Target sequence, a Roadblock/LAMTOR2 domain-containing protein from Gammaproteobacteria: MQLDDLKQKILTIANKEYPGVALIEFEDNKIVSLSEYDIEDVIKALTELQDNAFLINAIRIGTDQTVSFGHLEITAKGRSFLK

Starting binder sequence, a nanobody numbered sequentially along its chain: QVQLQESGGGLVQPGGSLRLSCAASGFTSSIWFMYWVRQAPEKGLEWVSTINLDDGSTYYKDSVKGRFTVSRDNAKNTLYLQMNSLKPEDAAQYYCATYAGGGRSRLYRGQGTQVTVSS

In silico complex, binder last:
């Protein structure tokens, strides 16, 4: 997996709290720490990072396309991939 | 109408204990995680602990491990935070929090309960 700027920023935010977790805060229909990015791009990035086991417990998409957010919890794999 | 109500805060000496409660109501879908967070004056929200409501797993900020325990009453929609060996740095407004519903939902939290630690 290649890390673009958004994914790298997400992992950096999560790594700052390691071994804890970083909470996702919303303001004006955007994620506060990632306000320069559209929410749909963030959802895609979280999904890809989680599918590749760089993050856990971040996002859950139901069969009805309902999106549920958790938190940013970086894995050992995610930490080793971080630049 | 998602509603969260924290209680159990108070004034305690260093080394003391408090048990916080969070009554949850108004949720129409299952809740994935619930959190305890805290906020000291002029600081942002700080994560304290997490409980995964699907499997019961619990997680803690390193500075509170061994001192704090999160738990849930399965018969009631009530979340607890048992705080032992309290330190001055634990003083804060404590909130329980969750994301309710699907897509782009904000973090729900109650009005909070104040924990003050002083000699």
């Amino acid at each position: 997996m290649q890390l673009d700027d958004l994914k790298q920023k997400i992992l950096t935010i999560a790594n700052k709290e390691y071994p804890g977790v970083a909470l996702i805060e919303f303001e004006d229909n955007k994620i506060v720490s990632l306000s320069e990015y559209d929410i749909e791009d963030v959802i895609k990035a979280l999904t890809e990072l989680q599918d590749n086991a760089f993050l856990i417990n971040a996002i859950r998409i139901g069969t009805d396309q309902t999106v549920s957010f958790g938190h940013l919890e970086i894995t050992a794999k995610g930490r080793s991939f971080l630049k | 109408q998602v509603q969260l109500q924290e209680s159990g805060g108070g004034l305690v000496q260093p080394g003391g204990s408090l048990r916080l409660s969070c009554a949850a109501s108004g949720f129409t879908s299952s809740i994935w995680f619930m959190y305890w967070v805290r906020q000291a004056p002029e600081k942002g929200l700080e994560w304290v602990s997490t409980i995964n409501l699907d499997d019961g797993s619990t997680y803690y900020k390193d500075s509170v491990k061994g001192r704090f325990t999160v738990s849930r009453d399965n018969a009631k929609n009530t979340l607890y935070l048992q705080m032992n060996s309290l330190k001055p740095e634990d003083a804060a407004q404590y909130y329980c929090a969750t994301y309710a519903g699907g897509g782009r939902s904000r973090l729900y939290r109650g009005q909070g309960t104040q924990v003050t630690v002083s000699s």

The site centred on the target strand from Gln65 to Phe69 and the following loop residues, Gly70 and His71. Flanking these were the target segments Gly20 to Phe26 and Asn57 to Arg60, with a helix bearing Ile39 nearby. All structures and binding effects described here were computed, and none was measured in an experiment.

## Candidate 1: positions 50 and 104

The pair p.Thr50His/p.Arg104Ile gave a large predicted gain over the starting design and became the incumbent, the design on which further replacements were made. In CDR2, His50 packed against target Val21 and His71, which threonine had only grazed. In CDR3, Arg104 had contacted target Ile39 and formed a salt bridge with Glu40, whereas Ile104 settled among the target's nonpolar Phe26, Ile43, Val67 and Phe69.

Binder Tyr99 and Ser105 also gained hydrogen bonds to the target backbone. Closer packing probably helped, although this comparison could not divide the credit between the replacements.

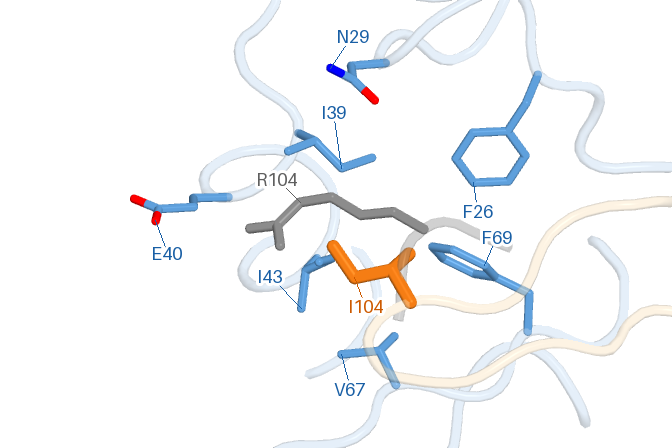
The p.Arg104Ile replacement near target Phe26, Glu40, Ile43, Val67 and Phe69, with the old side chain gray, the new one orange and target residues blue. Only one of the repeated predictions is pictured each time, with dashes for its possible hydrogen bonds; the discussion ignores those that don't recur across predictions.

## Candidate 2: position 35

With p.Tyr35Pro, predicted affinity was far lower than the incumbent's. The CDR1 tyrosine had rested against target Leu23 and His71, hydrogen bonding to His71 and the Gly70 backbone. Proline, with neither the reach nor the hydroxyl group, made no lasting contact and may also have strained the binder's backbone.

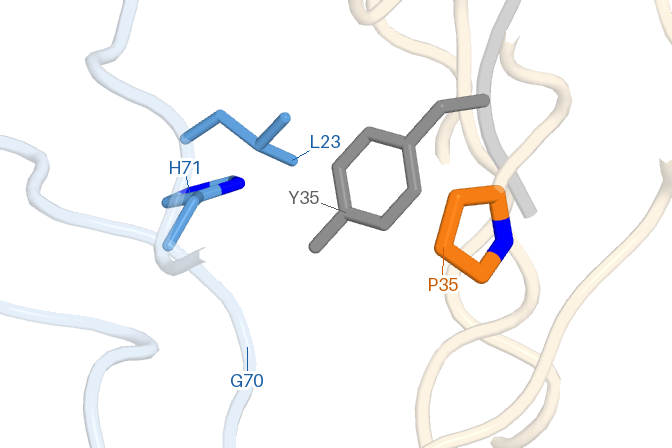
The p.Tyr35Pro replacement beside target Leu23, Gly70 and His71.

## Candidate 3: position 33

The CDR1 replacement p.Phe33Ala was predicted to be severely damaging. Phenylalanine had covered target Asn57, Gly70 and His71, and alanine's methyl group held none of them. Binder Tyr35 also lost its bond to target Gly70, suggesting that the ring supported neighbouring contacts too.

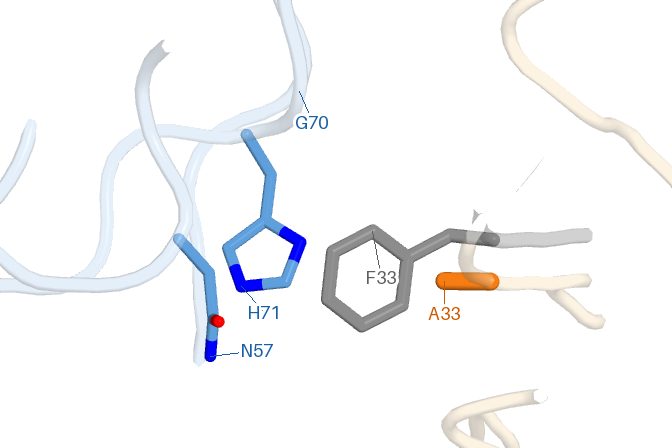
The p.Phe33Ala replacement beside target Asn57, Gly70 and His71.

## Candidate 4: position 105

In CDR3, p.Ser105Gly came out behind in the prediction. Serine had hydrogen bonded to the backbone of target Val67 and Phe69, while glycine merely brushed Phe26. The Val67 bond had joined two backbones and needed no side chain, so glycine's flexibility may have loosened the loop.

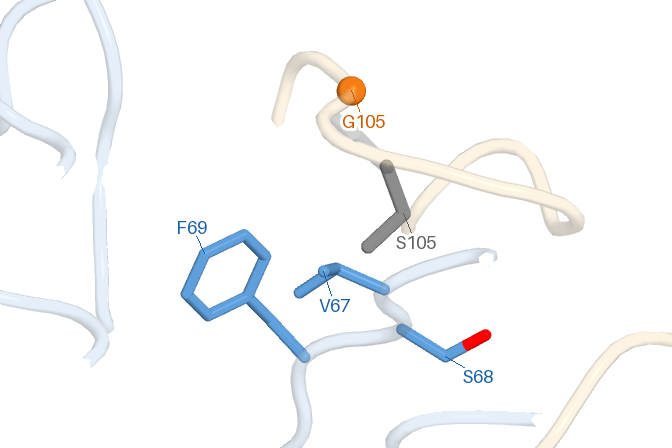
The p.Ser105Gly replacement alongside target Val67, Ser68 and Phe69.

## Candidate 5: positions 33 and 35

A large predicted loss followed p.Phe33Tyr/p.Tyr35Phe. Tyr33 kept target Gly70 and His71 but left Asn57. Phe35 lacked the hydroxyl needed for the former hydrogen bonds and only skimmed target Gly70. Moving a hydroxyl between rings can look conservative, yet it reorganised this patch, and either replacement could have contributed.

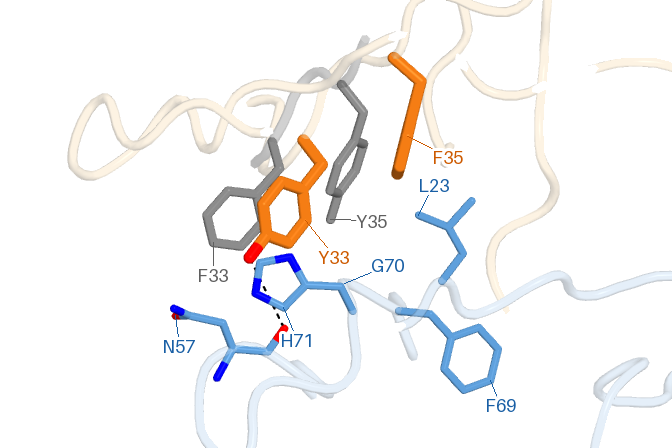
The p.Phe33Tyr/p.Tyr35Phe pair with target Leu23, Asn57, Gly70 and His71.

## Candidate 6: position 54

Predicted affinity was lower with p.Asp54Leu. The CDR2 aspartate had formed a salt bridge with target Arg60, which leucine hardly contacted. Losing the negative charge opposite that arginine was the likely cause.

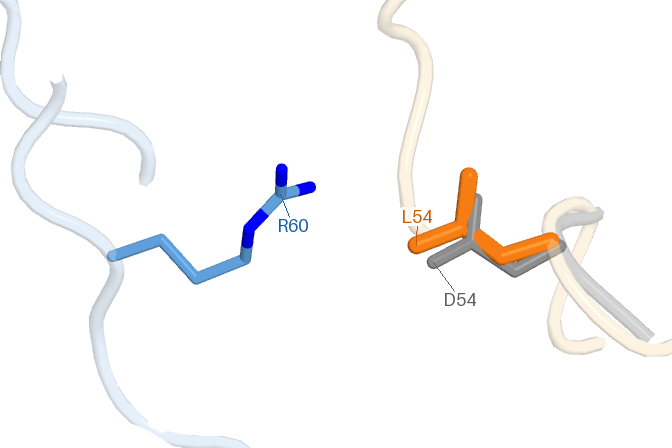
The p.Asp54Leu replacement beside target Arg60.

## Candidate 7: position 103

The replacement p.Gly103Phe came out ahead in the prediction and was carried forward. Glycine had contributed a backbone hydrogen bond with target Val67. Phenylalanine preserved it and added packing against target Gln65 and Thr66. Even polar residues offer carbon surfaces to a ring, which plausibly explained the benefit.

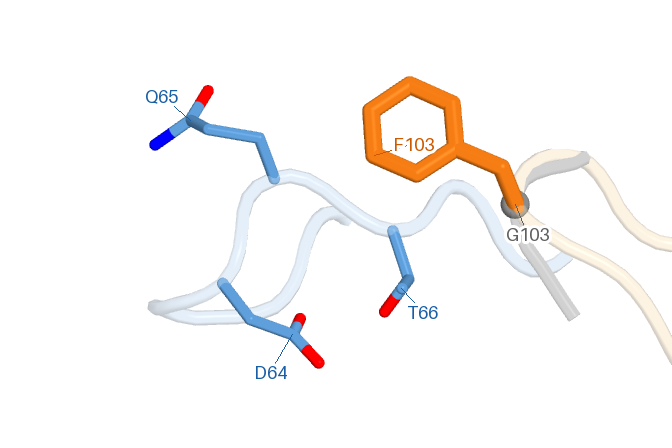
The p.Gly103Phe replacement near target Asp64, Gln65 and Thr66.

## Candidate 8: position 33

The replacement p.Phe33His was predicted to be tolerated, but offered no advantage, so the incumbent kept Phe33. Histidine retained the packing on target Asn57 and His71, though not Gly70. Given the alanine result, a flat ring reaching those residues appeared to matter.

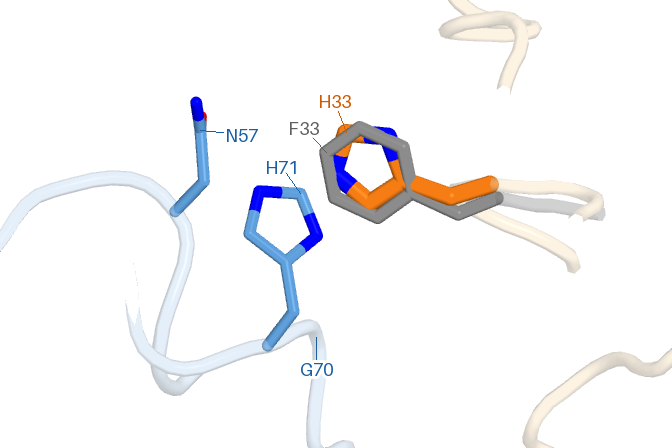
The p.Phe33His replacement beside target Asn57, Gly70 and His71.

## Candidate 9: position 99

A predicted gain made p.Tyr99His part of the incumbent. This CDR3 tyrosine had hydrogen bonded to the backbone of target Ile24 and Gly70, whereas histidine bonded to that of Ile24 and Phe69. It still lay against target Phe69 and Gly70 but gave up packing on Ile24. The smaller polar ring may have fitted these backbone groups better, although the contacts alone did not settle why.

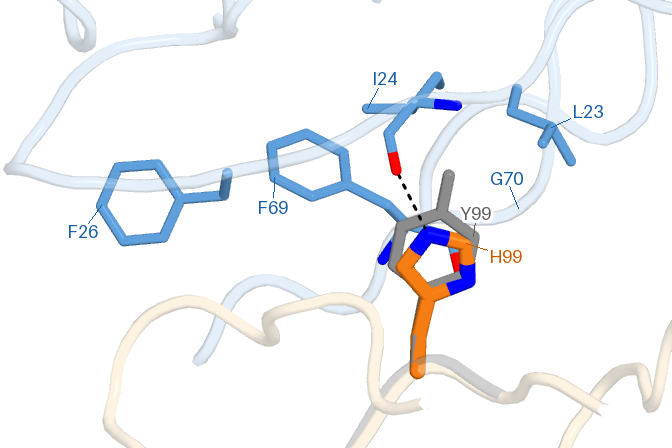
The p.Tyr99His replacement among target Ile24, Phe26, Phe69 and Gly70.

## Candidate 10: position 99

Against the new incumbent, p.His99Asp was predicted to be damaging. Aspartate lost histidine's bonds to target Ile24 and Phe69 and sat only loosely near Phe69 and Gly70. A short, negatively charged side chain was probably a poor partner for backbone carbonyls.

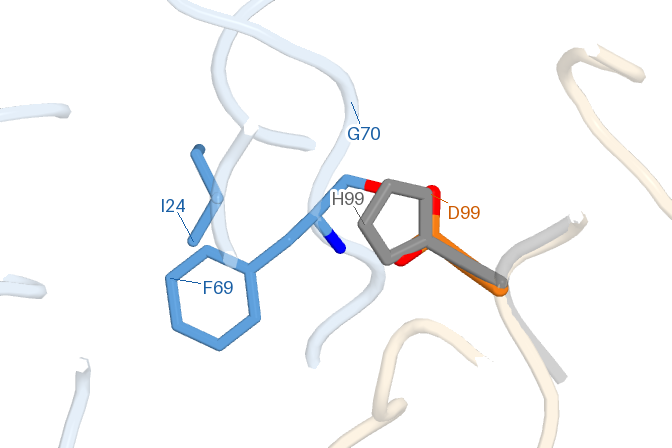
The p.His99Asp replacement with target Ile24, Phe69 and Gly70.

## Candidate 11: positions 50 and 99

The pair p.His50Gln/p.His99Trp fell far behind in the prediction. Gln50 made only glancing contacts where histidine had packed on target Val21 and His71. Trp99 lost the bonds to the target backbone and lay against Phe26, Val67, Ser68 and Phe69 as the binder shifted position. Its bulk may have forced that movement, but neither replacement was tested alone.

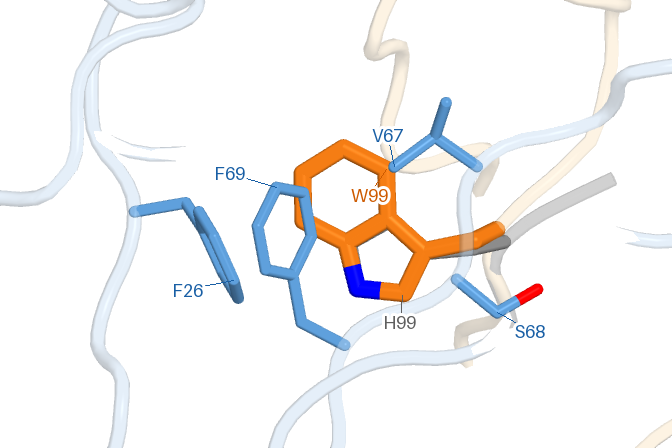
The p.His99Trp replacement near target Phe26, Val67, Ser68 and Phe69, with the old binder laid onto the new pose.

## Candidate 12: position 104

Predicted affinity was essentially unchanged by p.Ile104Met, and isoleucine stayed. Methionine kept target Phe26 and Val67 while exchanging Phe69 for the helix residues Ile39 and Ile43. This hydrophobic patch apparently accepted more than one way of being filled.

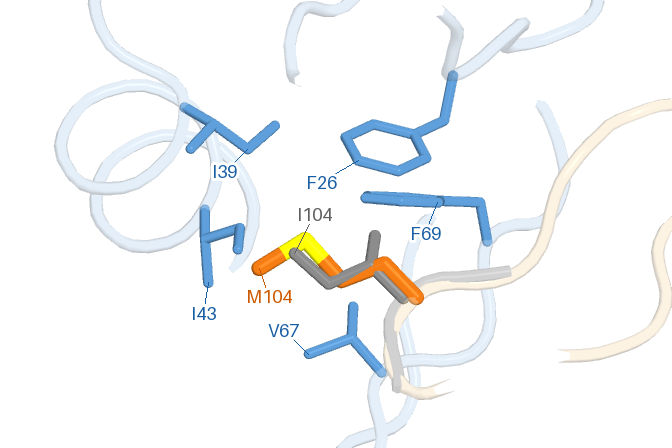
The p.Ile104Met replacement among target Phe26, Ile39, Ile43, Val67 and Phe69.

## Candidate 13: position 104

The replacement p.Ile104Leu brought a predicted loss. Like methionine, leucine held target Phe26 and Val67 and let go of Phe69, but it gained nothing in return. Since leucine and isoleucine are isomers, side-chain shape probably made the difference.

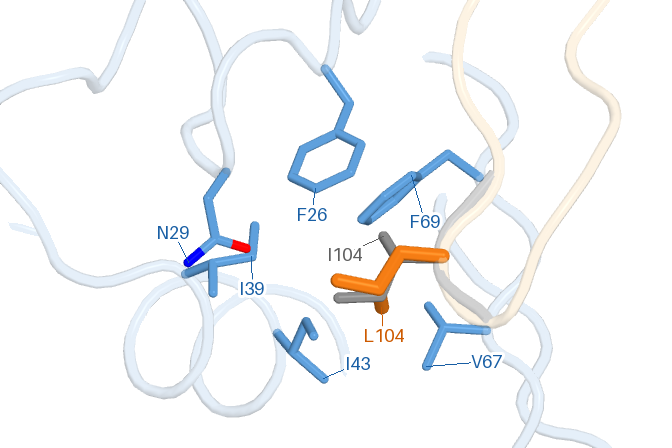
The p.Ile104Leu replacement near target Phe26, Val67 and Phe69.

## Candidate 14: positions 104 and 105

Together, p.Ile104Trp/p.Ser105Tyr lowered predicted affinity. Tryptophan, perhaps too large for the hydrophobic patch, moved to target Asn29. Tyr105 took over target Phe26, Val67 and Phe69 but lacked serine's hydrogen bonds, and binder Phe103 lost its bond to Val67. The patch thus remained covered, seemingly at the expense of pairing with the strand.

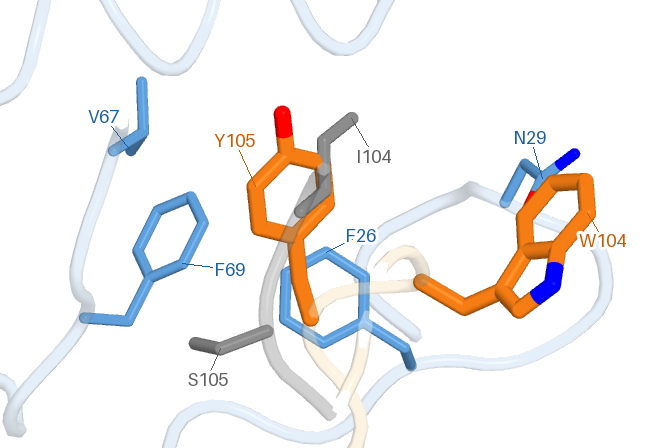
The p.Ile104Trp/p.Ser105Tyr pair near target Phe26, Asn29, Val67 and Phe69, with the old binder laid onto the new pose.

## Candidate 15: positions 50 and 104

The combination p.His50Thr/p.Ile104Leu was predicted to be strongly damaging. Leu104 again missed target Phe69, and Thr50 scarcely reached histidine's partners, target Val21 and His71. Because leucine alone had cost less, the comparison suggested that His50's packing mattered in itself.

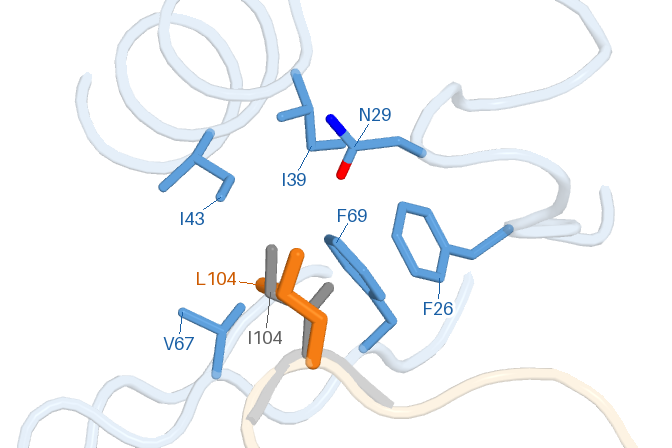
The p.Ile104Leu replacement with target Phe26, Ile43, Val67 and Phe69.

## Candidate 16: positions 32 and 105

The pair p.Trp32Met/p.Ser105Tyr came out about level in the prediction and was not adopted. In CDR1, Met32 kept tryptophan's contacts with target Asn57, Ile59, Arg60 and Phe69, dropping Ala58 and Gly70 and adding Ser68. Tyr105 traded serine's hydrogen bonds for packing across the hydrophobic patch, including target Ile39 and Ile43, while binder Phe103 lost its hold on the strand. Gains and losses may have cancelled.

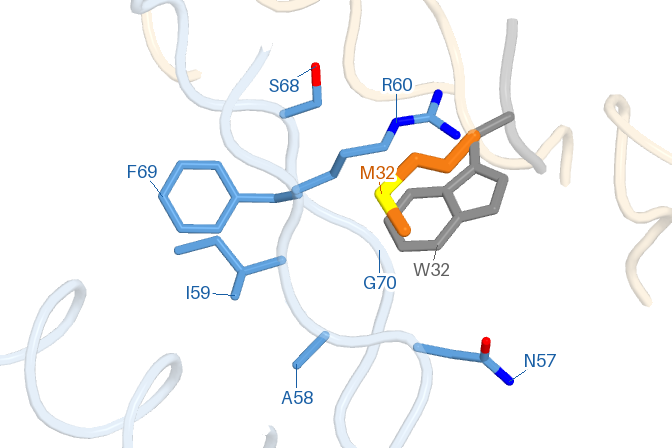
The p.Trp32Met replacement near target Asn57, Ile59, Arg60, Ser68 and Phe69.

## Candidate 17: positions 33 and 99

With p.Phe33Thr/p.His99Ser, predicted affinity was much lower. Thr33 kept only a faint contact with target His71, losing Asn57 and Gly70. Ser99 lost the bonds to the target backbone and barely reached Phe69 and Gly70. Both side chains seemed too short to stand in for rings, though their effects were not separated.

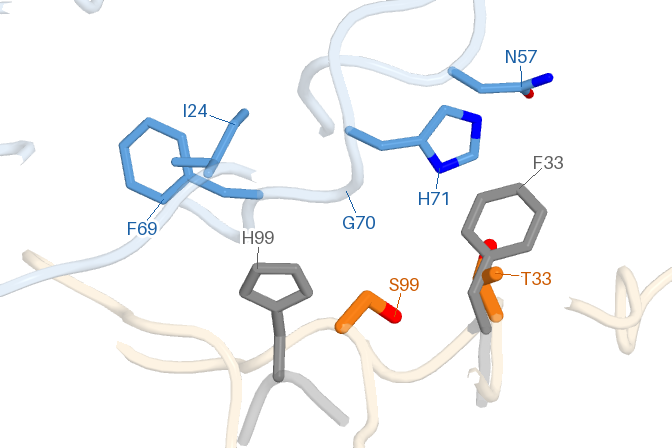
The p.Phe33Thr/p.His99Ser pair with target Ile24, Asn57, Phe69, Gly70 and His71.

## The resulting design and what the target favored

The best design was candidate 9, carrying p.Thr50His/p.Tyr99His/p.Gly103Phe/p.Arg104Ile. It came out far ahead of the start in the prediction, with a confidently modelled interface.

Its sequence: QVQLQESGGGLVQPGGSLRLSCAASGFTSSIWFMYWVRQAPEKGLEWVSHINLDDGSTYYKDSVKGRFTVSRDNAKNTLYLQMNSLKPEDAAQYYCATHAGGFISRLYRGQGTQVTVSS

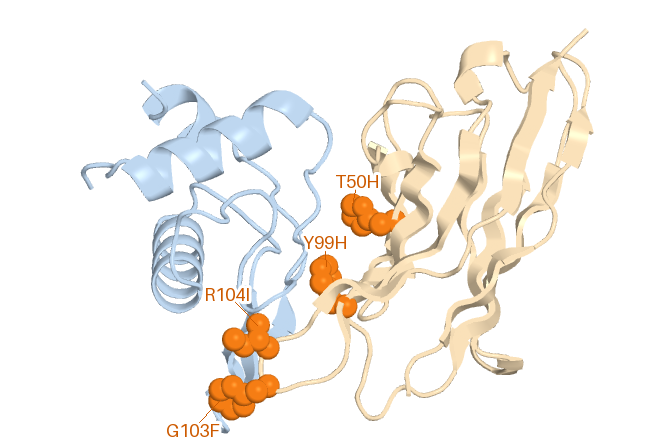
The whole final complex, with the target pale blue, the binder pale orange and side chains that differ from the start as orange spheres.

Around target Gly70 and His71, the predictions favored rings on the binder: phenylalanine or histidine at 33, a hydrogen-bonding tyrosine at 35, and histidines at 50 and 99. Binder Trp32 and the framework residue Trp47 added packing nearby, and an acidic residue at 54 suited target Arg60. Along the target strand, the predictions preferred a CDR3 with phenylalanine at 103, isoleucine or methionine in the hydrophobic patch at 104, and serine over glycine at 105.

On the same predicted evidence, the binder choices to avoid were small side chains at 33, 50 or 99, proline at 35, and leucine at 54 or 104. Tryptophan at 99 or 104 and phenylalanine at 35 also looked unfavorable, although each was seen only alongside another replacement.